Shaping a nanobody against a helical face of a tail assembly chaperone

The site on this tail assembly chaperone posed a problem of mixed chemistry. Its helices displayed aromatic and aliphatic side chains among charged and polar ones, so a binder had to cover greasy surface without stranding the groups that needed hydrogen bonds. The structures and changes in binding described here were all computed, and none was measured.

Target sequence: MAKQKLSIDTGVQEFEINGSGVLRFNPSDPNVYNRFTEMLEKVQAVENELVEKAGQLPKEDNGVAALALLADADRKTKAALQEAFGKENDFDQLLDGVNLMAVAGNGERVVTNLLDALRPIVQEGASRFYEEKANAAVAKAQANREARRAAGHK

Starting nanobody: QVQLQESGGGLVQAGGSLRLSCTTSGRTFIIFTISWFRQAPGEEREFVGAINVYIGVTDYADSVKGRFTISRDNAKNTFYLQMNSLKTEDTAVYYCAASPKETVRSPDEVDYWGQGTQVTVSS

Predicted starting complex, target first:
Amino acid sequence: MAKQKLSIDTGVQEFEINGSGVLRFNPSDPNVYNRFTEMLEKVQAVENELVEKAGQLPKEDNGVAALALLADADRKTKAALQEAFGKENDFDQLLDGVNLMAVAGNGERVVTNLLDALRPIVQEGASRFYEEKANAAVAKAQANREARRAAGHK
Amino acid sequence: QVQLQESGGGLVQAGGSLRLSCTTSGRTFIIFTISWFRQAPGEEREFVGAINVYIGVTDYADSVKGRFTISRDNAKNTFYLQMNSLKTEDTAVYYCAASPKETVRSPDEVDYWGQGTQVTVSS
Repeated sequence: MAKQKLSIDTGVQEFEINGSGVLRFNPSDPNVYNRFTEMLEKVQAVENELVEKAGQLPKEDNGVAALALLADADRKTKAALQEAFGKENDFDQLLDGVNLMAVAGNGERVVTNLLDALRPIVQEGASRFYEEKANAAVAKAQANREARRAAGHK
Repeated sequence: QVQLQESGGGLVQAGGSLRLSCTTSGRTFIIFTISWFRQAPGEEREFVGAINVYIGVTDYADSVKGRFTISRDNAKNTFYLQMNSLKTEDTAVYYCAASPKETVRSPDEVDYWGQGTQVTVSS
């Protein structure tokens, strides 16, 4: 017995990153918005932990331990991003193995530049979701008002 | 990490209107709520209103509901507090505030404060 295919349009959109990686998600999915809020808290916690532990390193052995701290922070940050945007999105591959805690040319961490770029996309998608709910509620209220007027003239 | 700058305060007669502005900069992607608080001399900071910066839902204190409106200009990272039908009891220093939380009604929930702008309502 052959498997039957079922294609469901989930509203997934594609975003090309740095000319080679493709991030796939539905920006209007309220689950993405909710997970994005949770991801930001996790990323902040990872950054705070990195700073704290780096400040506690003994000076004579900072090179090896510091690299391990950065690698751990990178893994945690990429995992938090994947939780927000979905299992098919591997942020290590999307960013060609760049450590998200590394400093970019503008002096910010790479993760900061990434989140700055993603924010307007998530913001626009979230706004559309709430606008659609608000428009539906208004349309329903207008239909109810017209029904009452028609009944009242009888 | 996040900087807030208020403007638009001043002196106005009762029944008048003012519009305050709050411009945000820095790591603004971490901010989910922009709120306005006010403080009269000798009083604690009082919640005035808030907006969720992603979805645009607003919340207001009962004392200002129907008179004050929060709006935004995403292109300028700027939020506005439109204050209409002002009363002498609205006299206070008004603060713009930012938080990574989706809802804010208490000063304890605020992570970033502006420096404040004085609003004085004369009778």

Numbering is sequential along each chain and follows no antibody scheme. At the start, the binder's CDR1 loop placed Phe29 and Phe32 around target Leu40 and paired Arg27 with target Glu47. In CDR2, Tyr54 and Ile55 lay against target Tyr33, which also hydrogen-bonded to Glu102 of CDR3. Each mutant was made from, and compared with, the best design so far, called the baseline.

1. Ile30Met, in CDR1, was predicted to bind much more tightly and became the baseline. Isoleucine had only grazed target Leu40, while the longer, more flexible methionine brushed both Leu40 and Gln44. Such light contacts did not explain so large a gain.

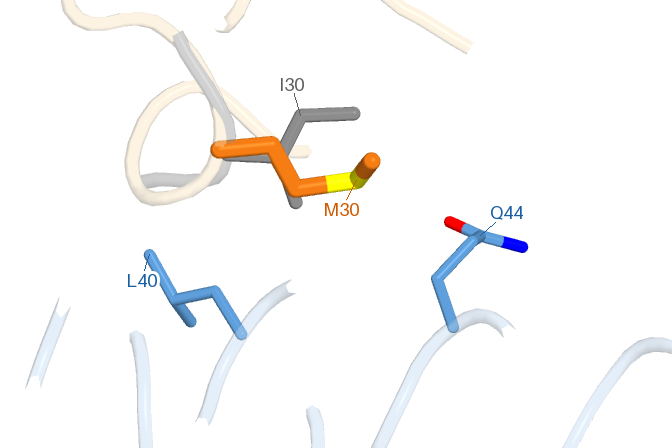
Ile30Met beside target Leu40 and Gln44, with the old side chain gray, the new one orange and target residues blue. Only one of the repeated predictions is pictured each time, with dashes for its possible hydrogen bonds; the discussion ignores those that don't recur across predictions.

2. Phe32Ile in CDR1 with Val53Leu in CDR2 was predicted to diminish binding sharply. Phe32 had rested on target Tyr33, Thr37 and Leu40, and Val53 had made a backbone hydrogen bond to target Gln123. The mutant could not be placed reliably and was dropped. Both substitutions were hydrophobic, suggesting a problem of shape at one position or both.

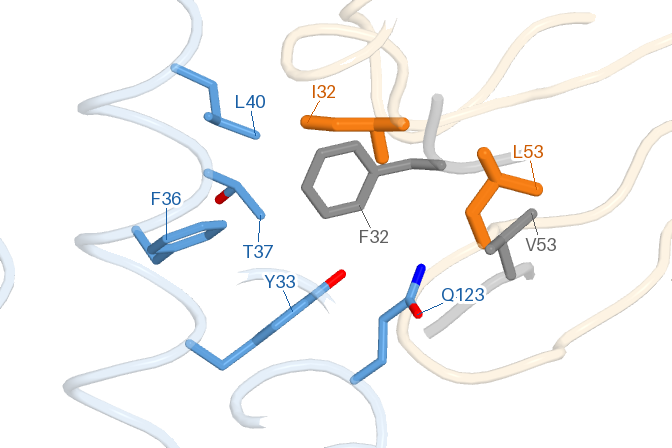
Phe32Ile and Val53Leu with target Tyr33, Phe36, Thr37, Leu40 and Gln123.

3. Thr28Trp in CDR1 with Asn52Tyr in CDR2 was predicted to be very harmful. Thr28 had lain just within reach of target Arg119, and Asn52 of target Tyr33. With large rings at both positions, no dependable binding geometry emerged. A lightly engaged residue need not have spare room around it, and crowding was one possible cause.

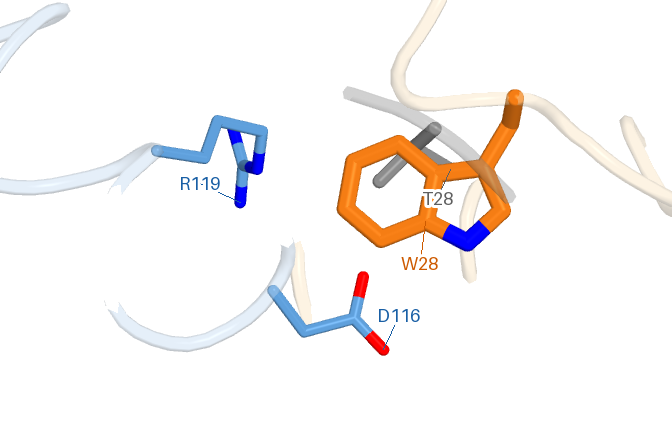
Thr28Trp near target Asp116 and Arg119.

4. Ile55Lys in CDR2 with Pro100Leu in CDR3 was predicted to boost binding, and both were carried forward. Lysine lay against target Tyr33 and Tyr130 as isoleucine had, plausibly using its methylene chain while leaving its charge solvated. Binder Tyr54 gained a backbone-to-backbone hydrogen bond with target Ser127. Position 100 had no lasting target contact before or after, but removing proline can alter a loop, so the credit could not be assigned.

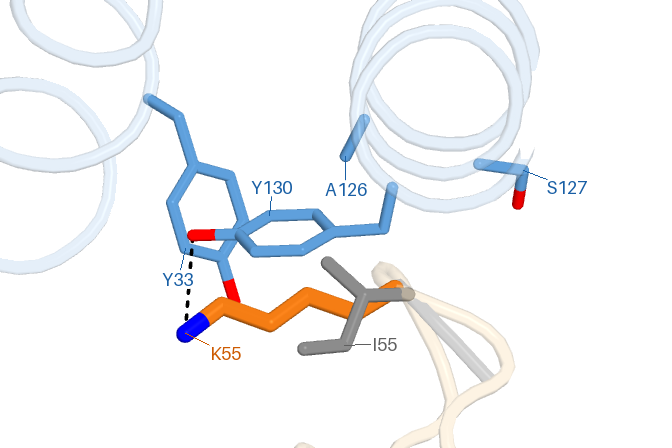
Ile55Lys among target Tyr33, Ala126, Ser127 and Tyr130.

5. The mutant combining Met30Asp, Asn52Gly and Val53Leu was predicted to bind far more weakly. In the baseline, Met30 leaned on target Gln44, Asn52 skimmed target Tyr33 and Val53 hydrogen-bonded to target Gln123. The new contacts could not be determined. Desolvating aspartate, loosening CDR2 with glycine or fitting a longer side chain at 53 might each have been costly.

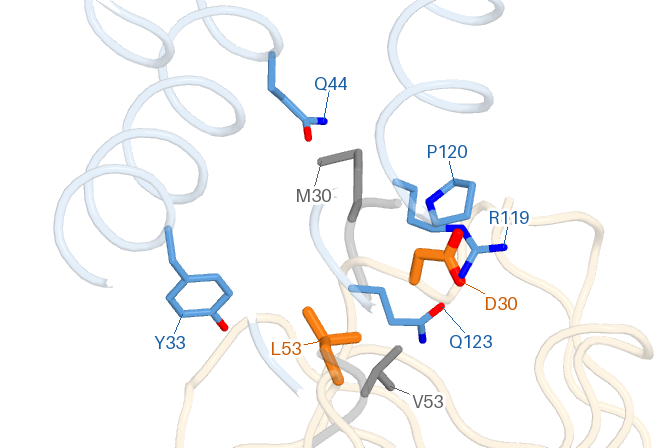
Met30Asp and Val53Leu laid onto the baseline pose, with target Tyr33, Gln44, Arg119 and Gln123.

6. Together, Arg27Lys and Phe29Tyr in CDR1 and Tyr54Ile in CDR2 were predicted to diminish binding greatly. Arg27 had formed the salt bridge to target Glu47, and Phe29 had nestled among target Leu40, Thr112, Leu115, Asp116 and Arg119. Tyr54 had spanned target Tyr33, Phe36, Arg119, Val122 and Gln123, a surface isoleucine probably could not cover. No credible complex was available to test that idea.

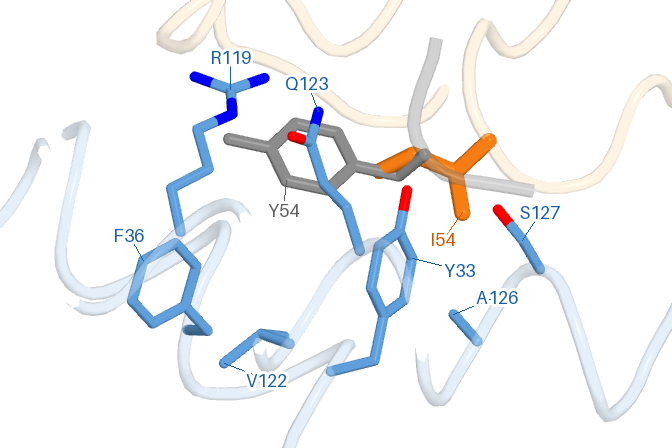
Tyr54Ile with target Tyr33, Phe36, Arg119, Val122 and Gln123.

7. Lys55Thr in CDR2 with Glu102Met in CDR3 was predicted to be strongly harmful, leaving the binder's position uncertain. Both original residues had pressed against target Tyr33. Methionine could not reproduce the carboxylate's hydrogen bond, and threonine offered less reach than lysine, so the pair may have undermined that tyrosine's surroundings.

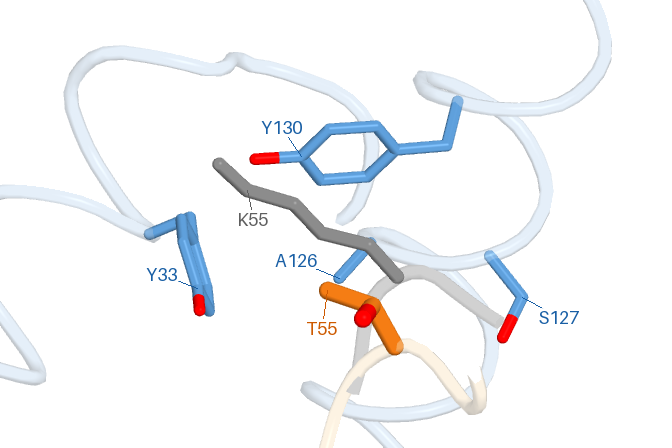
Lys55Thr beside target Tyr33, Ala126, Ser127 and Tyr130.

8. With Lys55Ile and Glu102Thr, the nanobody was predicted to bind much more weakly and had no well-defined placement. Isoleucine at 55 had sat against target Tyr33 and Tyr130 in earlier designs. Suspicion therefore fell more on position 102, where threonine may have been too short to reach Tyr33, although that mutation was not tested alone.

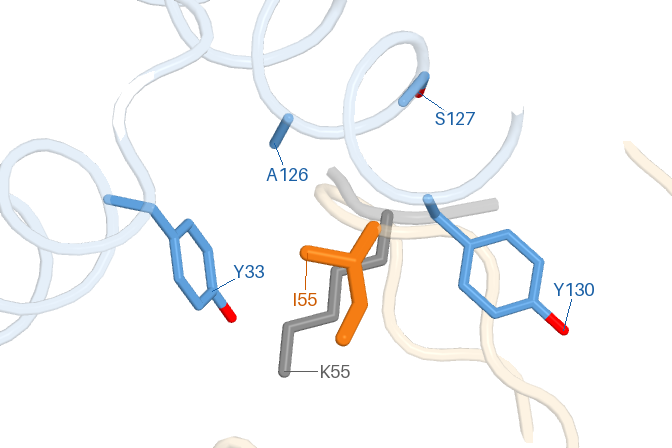
Lys55Ile near target Tyr33, Ala126, Ser127 and Tyr130.

9. Phe29Tyr, Tyr54Leu and Lys55Leu were jointly predicted to diminish binding severely, and the resulting contacts were unresolved. The mutations added a hydroxyl to the ring beside target Leu115, removed the ring lying on target Phe36 and Val122, and put a branched side chain by target Tyr130. Burying the hydroxyl or losing aromatic surface could have contributed.

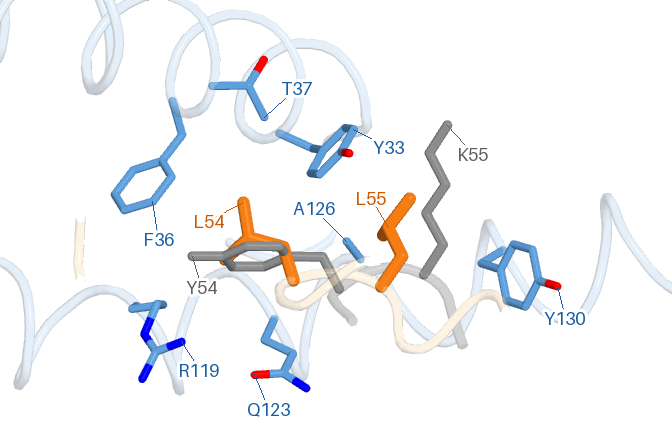
Tyr54Leu and Lys55Leu with target Tyr33, Phe36, Arg119, Gln123 and Tyr130.

10. The combination of Phe29Arg, Val53Tyr and Tyr54Ile was predicted to be highly harmful and gave no trustworthy arrangement. It introduced a positive charge where Phe29 had touched target Leu115 and Arg119, potentially inviting repulsion. In CDR2, a new ring at 53, next to target Gln123, did not rescue a mutant lacking the ring at 54.

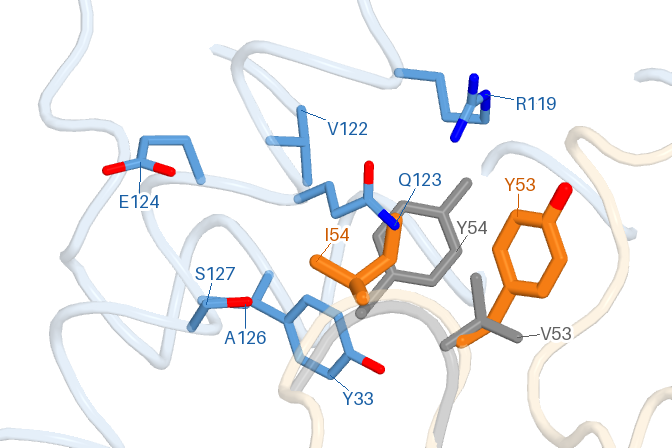
Val53Tyr and Tyr54Ile laid onto the baseline pose, with target Tyr33, Arg119, Val122, Gln123 and Ser127.

11. A CDR2 mutant carrying Tyr54Thr, Lys55Val and Val57Met was predicted to bind far more weakly. Tyr54 had supplied broad packing and backbone hydrogen bonding to target Ser127, while Lys55 and Val57 had both met target Tyr130. Short, branched residues at 54 and 55 probably left much of this surface uncovered, though the model was too uncertain to show it.

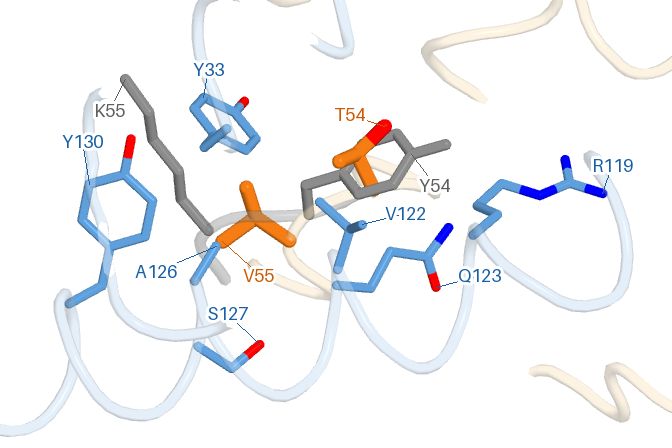
Tyr54Thr and Lys55Val among target Tyr33, Val122, Gln123, Ser127 and Tyr130.

12. Val53Pro alone was predicted to be very harmful, with no convincing bound geometry. Valine's contact had been a backbone hydrogen bond to target Gln123. Proline lacks an amide hydrogen and restricts the main chain, so it may have disrupted that bond or displaced the binder's neighboring Tyr54.

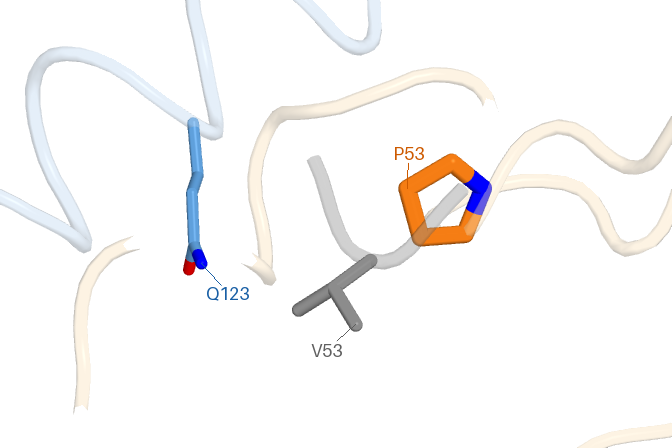
Val53Pro next to target Gln123.

13. On its own, Phe29Val in CDR1 was predicted to diminish binding greatly. Valine still touched target Leu115 and Arg119 but no longer reached Leu40, Thr112 or Asp116. Binder Met30 picked up target Leu40, yet Phe32 left target Tyr33, Tyr54 lost a backbone hydrogen bond to target Ser127, and framework Asn77 lost its bond to target Arg119. The phenyl ring thus appeared to help seat the wider interface, and it stayed.

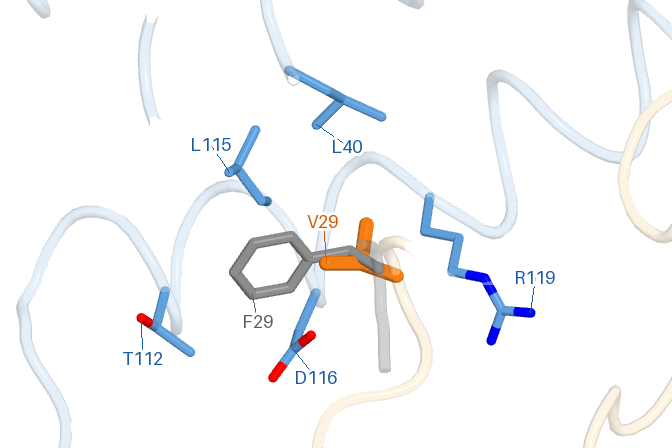
Phe29Val among target Leu40, Thr112, Leu115, Asp116 and Arg119.

14. Thr28Trp in CDR1 with Glu102Tyr in CDR3 was predicted to bind much more weakly and could not be positioned with confidence. Tryptophan replaced a residue at the fringe of target Arg119, while tyrosine replaced the carboxylate bonded to target Tyr33. Added bulk or the loss of a charged hydrogen-bond acceptor could have accounted for the result.

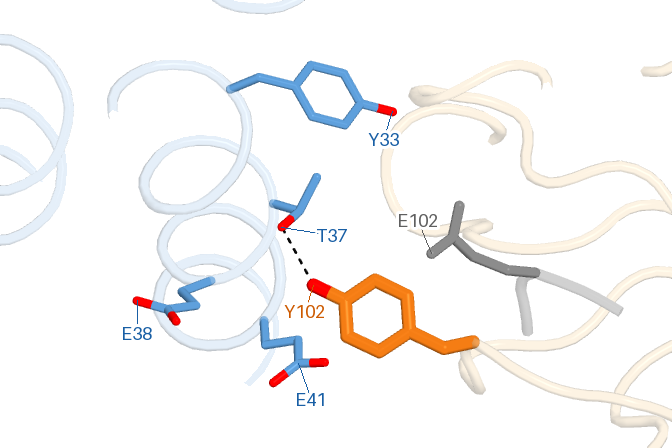
Glu102Tyr with target Tyr33, Thr37, Glu38 and Glu41.

15. Phe32Leu, Val53Thr and Lys101Arg, one in each CDR, were predicted to be helpful and formed the new baseline. Leu32 kept target Thr37 but gave up Tyr33 and Leu40. Threonine, close to valine in shape, preserved the backbone bond to target Gln123, and position 101 remained without a persistent contact. Elsewhere, binder Arg27 gained a hydrogen bond to target Thr112, and Met30 settled onto target Leu40. CDR1 may have seated better, but no single mutation could be credited.

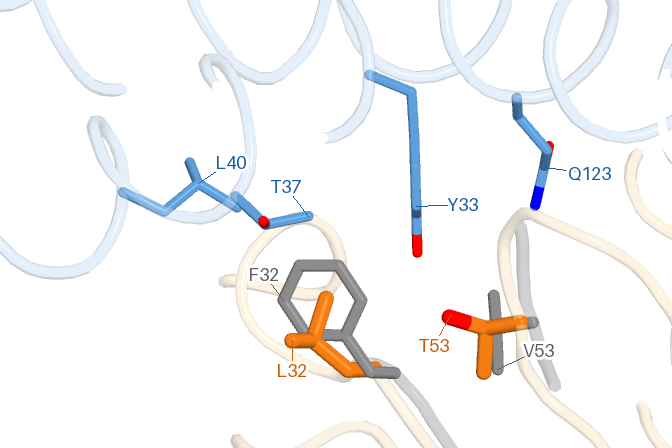
Phe32Leu and Val53Thr with target Tyr33, Thr37, Leu40 and Gln123.

16. Phe29Leu and Lys55Phe, with Asp111Tyr in CDR3, were predicted to be severely harmful and left the binding mode unclear. Phe29 had covered target Thr112, Leu115, Asp116 and Arg119, and leucine may have underfilled that space, as valine apparently did. A rigid ring at 55 might also have crowded target Tyr33 and Tyr130. Asp111 had had no stable target contact to lose.

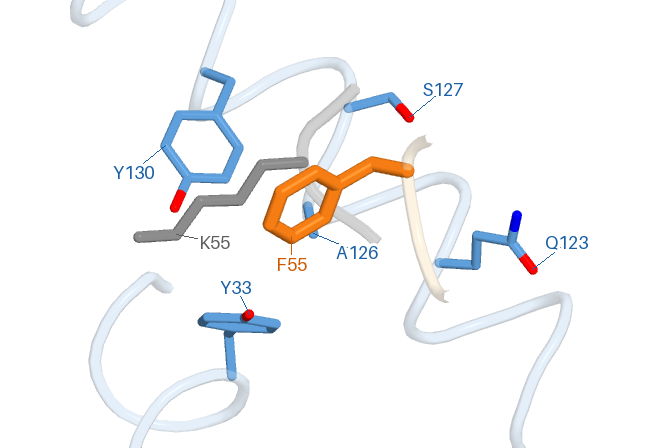
Lys55Phe beside target Tyr33, Gln123, Ala126, Ser127 and Tyr130.

17. Arg27Lys in CDR1 with Asn52Arg in CDR2 was predicted to diminish binding steeply, without yielding a reliable complex. Arg27 had engaged both Glu47 and Thr112 of the target, which a forked guanidinium can plausibly do better than lysine's amine. Alternatively, arginine at 52 may have been too large for a spot where asparagine only brushed target Tyr33.

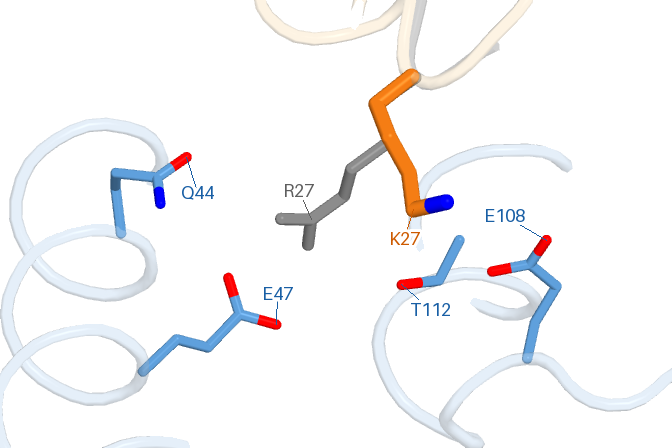
Arg27Lys laid onto the baseline pose, with target Gln44, Glu47, Glu108 and Thr112.

18. Met30Ser, in CDR1, was predicted to be harmless, leaving binding about the same, and the baseline kept methionine. Met30 had lain against target Leu40 and Gln44, whereas serine made no consistent contact. That packing therefore seemed dispensable here. The earlier gain at this position may have come from removing the beta-branched isoleucine, although other residues had changed in between.

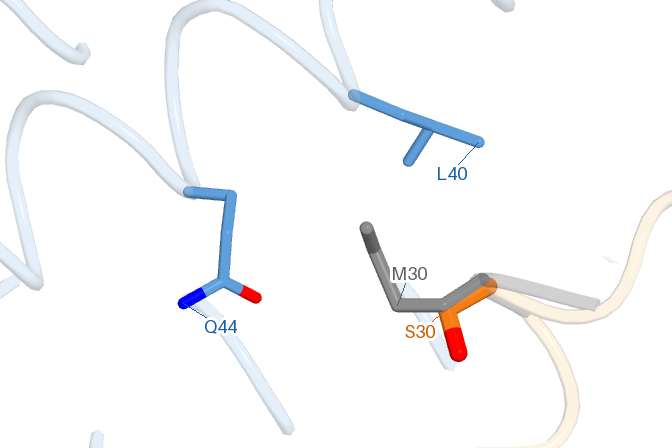
Met30Ser near target Leu40 and Gln44.

The best design overall was mutant 15, which carried Ile30Met, Phe32Leu, Val53Thr, Ile55Lys, Pro100Leu and Lys101Arg. It was predicted to bind much more tightly than the starting nanobody, and its interface was modelled with confidence.

Final sequence: QVQLQESGGGLVQAGGSLRLSCTTSGRTFMILTISWFRQAPGEEREFVGAINTYKGVTDYADSVKGRFTISRDNAKNTFYLQMNSLKTEDTAVYYCAASLRETVRSPDEVDYWGQGTQVTVSS

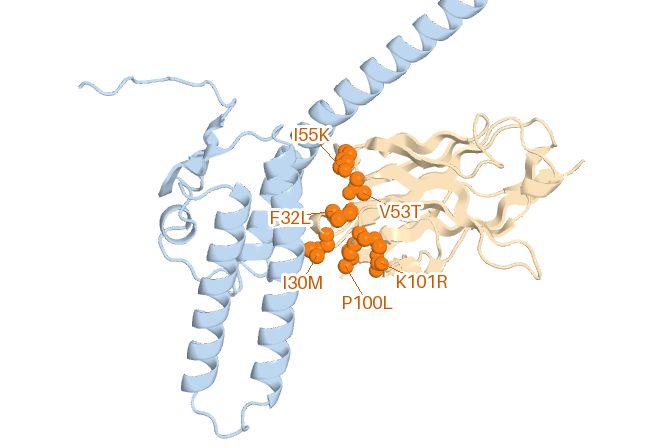
The whole final complex, with the target pale blue, the binder pale orange and side chains that differ from the start as orange spheres.

For this target, the predictions favored a binder built around aromatic residues at 29 and 54. Phe29 covered the patch around target Leu115 and Arg119, and Tyr54 reached from target Tyr33 and Phe36 to Val122 and Gln123, with backbone bonding to Ser127. The evidence for Phe29 was direct, whereas Tyr54 was only ever replaced alongside other mutations. Around these rings, the favored design kept polar partners: Arg27 for target Glu47 and Thr112, Glu102 for target Tyr33, Thr28 for target Arg119, and framework Arg72, Asn74 and Asn77 for target Ser127, Gln123 and Arg119, respectively.

The predictions also favored compact valine or threonine at 53 and methionine or serine at 30, and they accommodated leucine at 32 and lysine at 55. The clearest things to avoid were valine at 29 and proline at 53. Bulky residues at 28 or 52, larger ones at 53, and replacements for Arg27, Tyr54 or Glu102 were disfavored too, though only on the evidence of combined mutations.